The target was a FAS1-like dehydratase domain-containing protein from Actinomycetota.

Target sequence: MNVIERWRSLVGERSQPVVNLVERGAVRKFAEAIGDPNPLYVDEEAAKKSRYAGLIAPPTFPRTFEYGRIEDMYWPDSGMIHGEHRVSYEHGPLKVGDEIHCYTEFKSYDEKESRGGLLGFIVLERFGEGSGGERLFTMSDTAIVTPTLRKTLGT

Starting minibinder: GYDRTEITLRVSYDPATARAKLTVSIRVFDEDRGRWVDVIPPQDREVDLRRAPRRFRQRSEKPPADYPRFEARVFLSLSGPDSVKFDLYVRQFD

Every structure here was computed, and every binding outcome was inferred from those models rather than measured.

## Design 1

Introduced into the starting binder, Arg69→Phe, Phe75→Val and Gln92→Glu produced a loss in predicted binding. Originally, Arg69 formed a salt bridge with target Glu90, Phe75 lay against target Gly83 and Glu84, and Gln92's backbone hydrogen-bonded to target Asn38. The variant could not be placed reliably, so the cause stayed uncertain.

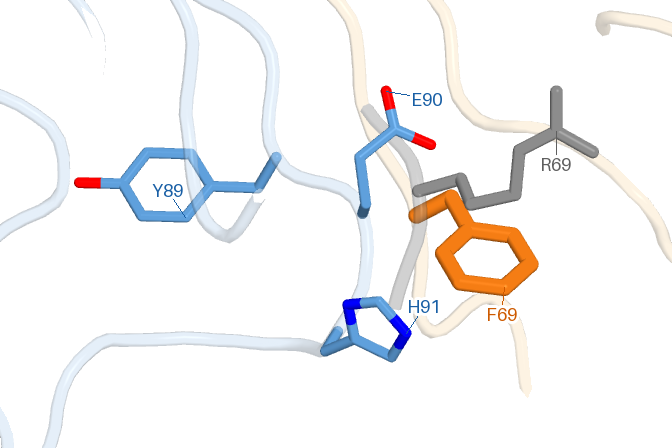
Arg69→Phe, overlaid on the earlier pose near target Tyr89, Glu90 and His91, with the old side chain gray, the new orange and target residues blue. These views use one predicted model apiece and draw its polar contacts as dashes; the text follows the consensus of the predictions, so the two can differ.

## Design 2

With Tyr2→Phe and Phe86→Ile, the prediction was essentially unchanged from the running best, still the starting binder. Loop residue 2 kept touching target Asn38 without its hydroxyl. On strand 7, Ile86 retained target His82 but lost His85 and a backbone hydrogen bond to Arg63, at no evident net cost.

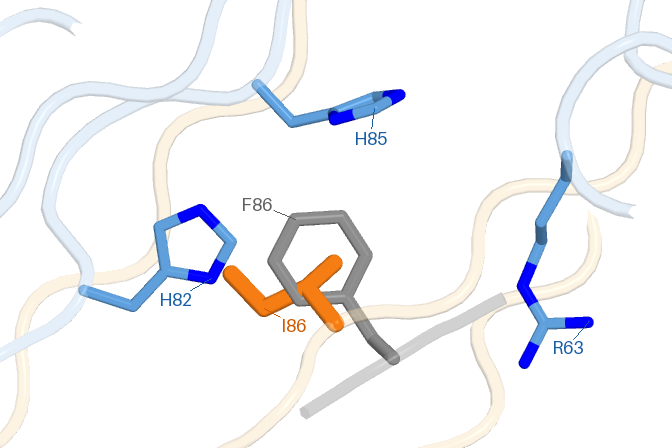
Phe86→Ile beside target Arg63, His82 and His85.

## Design 3

When introduced into this binder, Phe75→Ala and Tyr89→Trp had little effect on modelled binding. Alanine on strand 6 still reached target Glu84, suggesting that the ring was dispensable. On strand 7, the larger tryptophan kept target Ile34 but gave up Phe30.

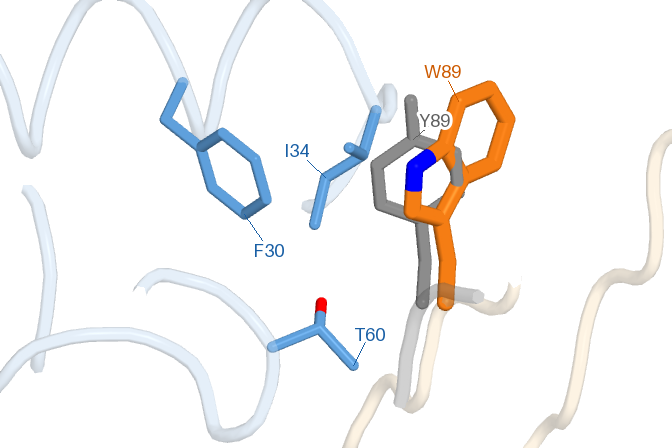
Binder Tyr89→Trp beside target Phe30, Ile34 and Thr60.

## Design 4

Phe75→Ile and Gln92→Met in the binder left expected binding about as it was. Ile75 still rested against target Glu84, while residue 92 exchanged its backbone hydrogen bond to target Asn38 for nonpolar contact with Pro59. Neither mutation was kept.

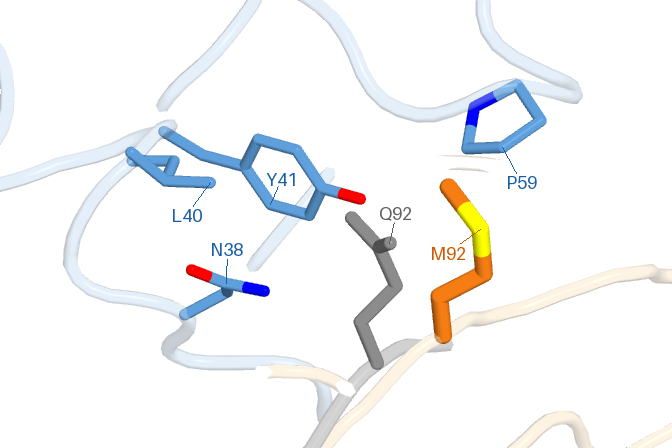
Gln92→Met among target Asn38, Leu40, Tyr41 and Pro59.

## Design 5

Arg10→Lys and Arg69→Tyr rendered the binder weaker in the prediction. Arg10, on strand 1, had only grazed target Ala33, whereas loop residue Arg69 had paired with target Glu90. Both designs with an aromatic residue at 69 lacked a trustworthy pose. A ring may suit that acidic neighbour poorly, although neither design isolated it.

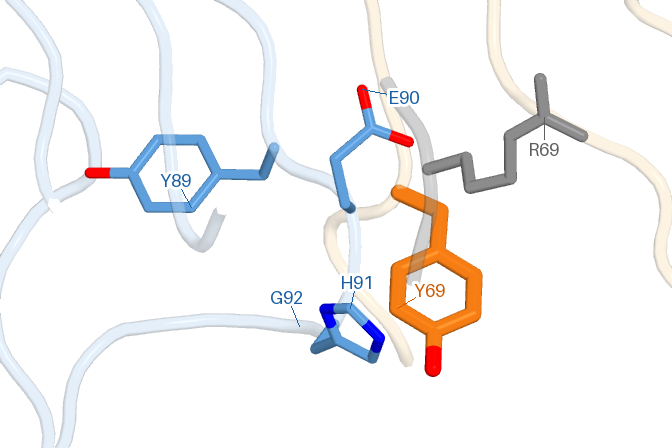
Arg69→Tyr, overlaid on the earlier pose near target Tyr89, Glu90, His91 and Gly92.

## Design 6

Introducing Arg55→Gln, Phe75→Glu and Asp82→Gly raised predicted binding, and all three entered the running best. Residue 55 had no lasting target contact either way, Glu75 only skimmed target Gly83 and Glu84, and Gly82 brushed target Ile81. However, binder Leu78 now settled against that same isoleucine. Glycine's flexibility may have helped the loop fit, but no single mutation could be credited.

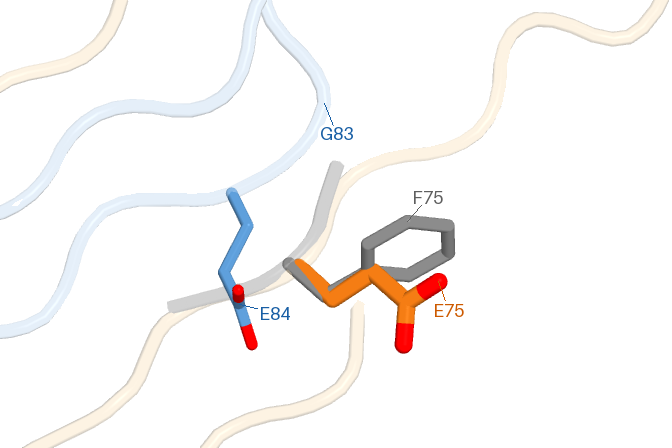
Phe75→Glu beside target Gly83 and Glu84.

## Design 7

Introduced into the running best, Arg69→Lys, Phe86→Met and Tyr89→Leu produced a large gain in computed binding, and were carried forward. Lys69 stayed against target Glu90 without the salt bridge. Met86 kept target His85, released His82 and Glu84, and made a backbone hydrogen bond to Arg63. Residue 89 moved from target Phe30 and Ile34 to Asp36.

Elsewhere, binder Arg10 gained a hydrogen bond to target Ile34's backbone, and binder Ala65 and Asp66 gained contacts, while some along strand 7 disappeared. Replacing two rigid rings perhaps let the binder seat better.

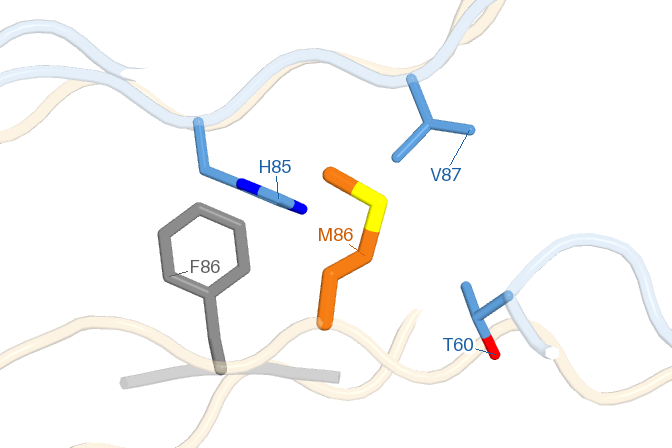
Phe86→Met near target Thr60, His85 and Val87, with the old binder overlaid on the new pose.

## Design 8

For Arg35→Glu, Gln55→Arg and Lys69→Arg, the prediction was a steep regression from the running best. Strand residues 35 and 55 held no persistent target contact before or after. Arg69 recovered its salt bridge with target Glu90, yet the contacts just gained by binder Arg10, Ala65 and Asp66 vanished. Restoring one attractive charge pair did not ensure a better interface.

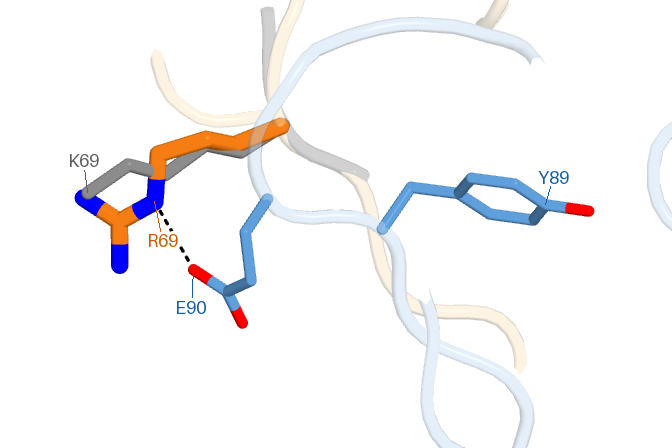
Lys69→Arg beside target Tyr89 and Glu90.

## Design 9

When introduced into the binder's loops, Ala65→Ile and Pro81→Asp improved modelled binding, giving a new running best. Ile65 preserved the backbone hydrogen bond to target Tyr52 and traded Pro93 for Ile56 and Pro59, plausibly filling that hydrophobic patch better than alanine. Pro81 had hardly reached target Met80, whereas Asp81 lay against polar target Ser78.

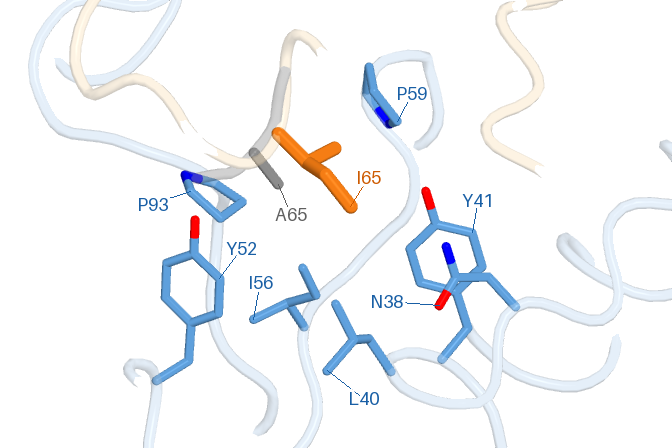
Ala65→Ile among target residues including Tyr52, Ile56, Pro59 and Pro93.

## Design 10

Leu76→Ile, Asp81→Ile and Ser83→Asn in the binder weakened predicted binding. Residue 76 kept its backbone pairing with target Gly83. Ile81 left target Ser78 for Met80, and residue 83 lost its faint contact with target His82. Position 81 may have preferred a polar group, though the accompanying mutations could also have been responsible.

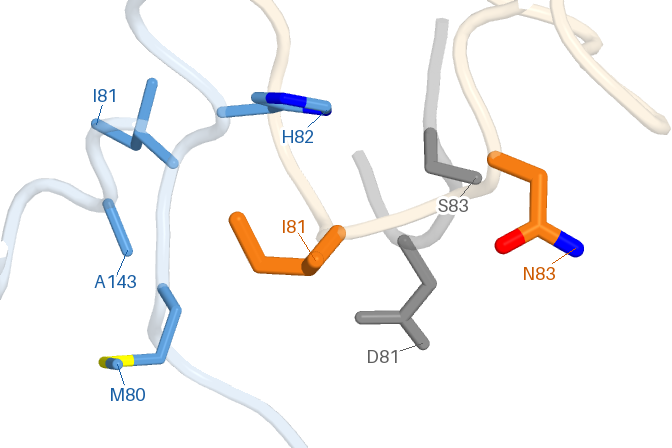
Asp81→Ile and Ser83→Asn near target Met80, Ile81 and His82, with the old binder overlaid on the new pose.

## Design 11

Ile65→Met, Glu71→Ser and Asp87→Tyr rendered the binder's expected affinity far lower. Met65 lost target Ile56. Ser71 hydrogen-bonded to target Ser88 but forfeited the salt bridge to Arg86, while Tyr87 touched target Arg63 without aspartate's charge pairing. The binder also shifted. Leaving two target arginines without their acidic partners probably contributed.

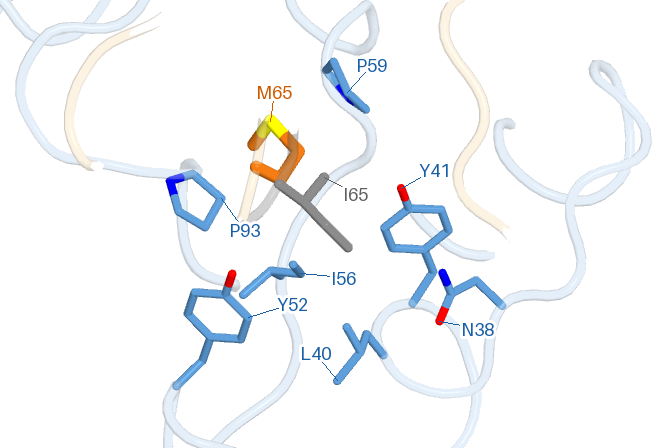
Ile65→Met among target residues including Tyr52, Ile56, Pro59 and Pro93.

## Design 12

Introducing Ala72→Ile and Asp81→Asn raised computed binding, and both joined the running best. Ile72 maintained strand 6's backbone pairing with target Val87. Residue 81 left target Ser78 to hydrogen-bond with Trp75 and the backbones of Pro76 and Asp77. Unlike aspartate, asparagine can donate hydrogen bonds to backbone carbonyls, which may explain the fit. Binder Tyr13 and Leu76 also gained contact with target His82.

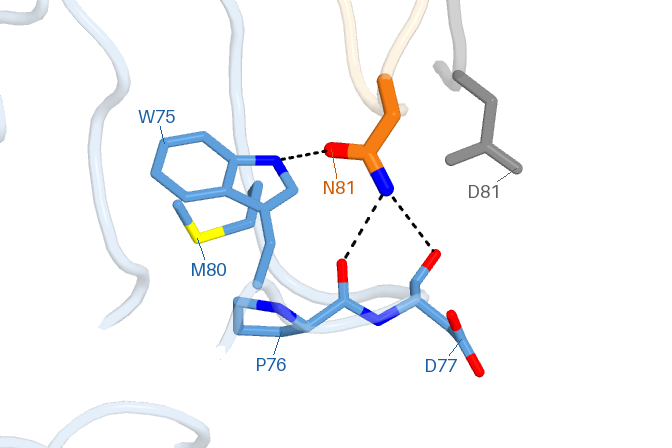
Asp81→Asn near target Trp75, Pro76, Asp77 and Met80, with the old binder overlaid on the new pose.

## Design 13

Introduced into the running best, Ile65→Val and Asn81→His produced a large loss in predicted binding. The shorter valine no longer reached target Ile56, and the bulkier histidine abandoned asparagine's hydrogen bonds for contact with target Thr146. The binder moved, and its Arg10 and Tyr13 lost their hydrogen bonds too. Similar chemistry apparently could not substitute for shape at one or both positions.

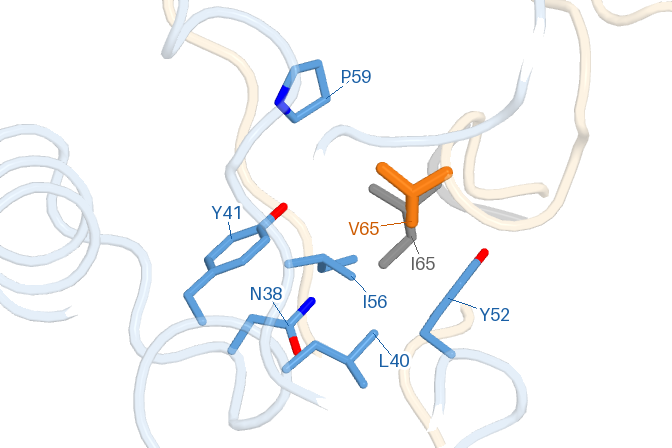
Ile65→Val among target residues including Tyr52, Ile56 and Pro59.

## Design 14

For Asp66→Arg, Phe70→Trp and Ile72→Leu, the modelled result was a sharp regression from the running best. In the loop, Arg66 replaced a salt bridge to target Arg51 with two neighbouring positive charges. Trp70 kept target Pro59 and Tyr89, and Leu72 kept target Val87, but the pose changed and binder Arg10 and Tyr13 again lost their bonds. Repulsion was a likely contributor, possibly alongside the reshaped strand residues.

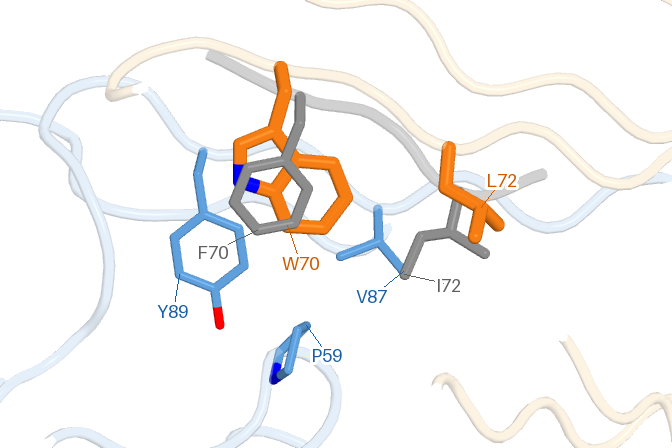
Phe70→Trp and Ile72→Leu beside target Pro59, Val87 and Tyr89.

## Design 15

When introduced into the running best, Arg73→Lys and Arg91→Asp had no clear effect on predicted binding, and were not kept. Lys73 lost the salt bridge to target Glu84 but still touched it, and remained near the like-charged target Arg86. Residue 91 lost only a glancing contact with target Asp36.

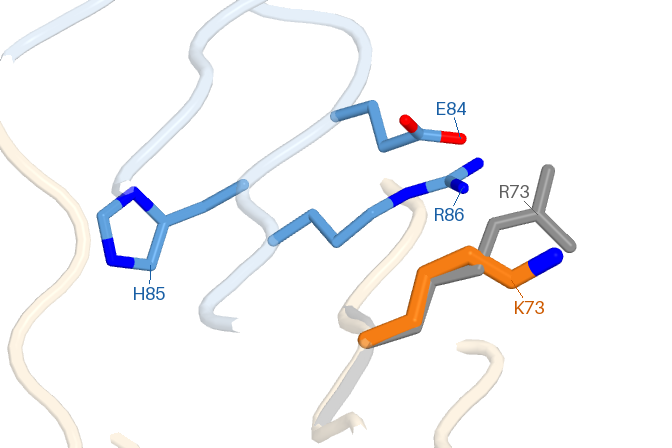
Arg73→Lys beside target Glu84, His85 and Arg86.

## What the predictions favored

Design 12 was best overall, with far better predicted binding than the start. It carried Arg55→Gln, Ala65→Ile, Arg69→Lys, Ala72→Ile, Phe75→Glu, Pro81→Asn, Asp82→Gly, Phe86→Met and Tyr89→Leu.

Final sequence: GYDRTEITLRVSYDPATARAKLTVSIRVFDEDRGRWVDVIPPQDREVDLRRAPRQFRQRSEKPPIDYPKFEIRVELSLSGNGSVKMDLLVRQFD

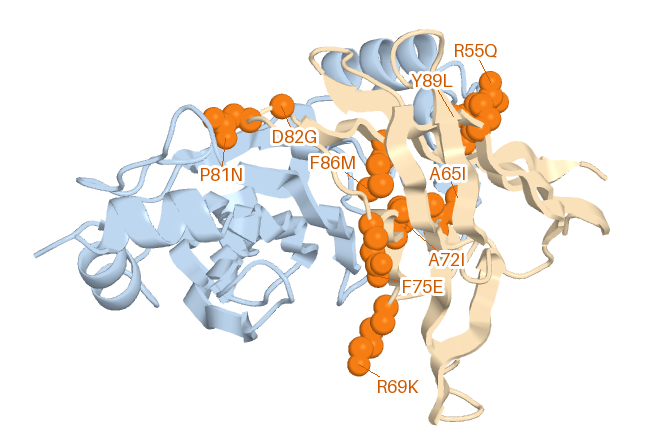
The final complex, with the target pale blue, the binder pale orange and side chains that differ from the start as orange spheres.

The predictions favored a binder whose residues 70, 72, 74 and 76 paired, backbone to backbone, with the target strand from Gly83 to Tyr89. At one end, they favored isoleucine at 65, against target Ile56 and Pro59. At the other, they favored a small amide at 81, bonding to the target's Trp75–Asp77 loop, followed by glycine. Acidic residues at 66, 71 and 87 met target Arg51, Arg86 and Arg63, respectively. Binder Arg10 and Tyr13 added hydrogen bonds, and Lys69 with nonaromatic Met86 and Leu89 accompanied the largest gain.

Because mutations always came in groups, the warnings were inferences: avoid aromatics at binder position 69, positive charge at 66, loss of the acids at 71 and 87, valine or methionine at 65, and isoleucine or histidine at 81.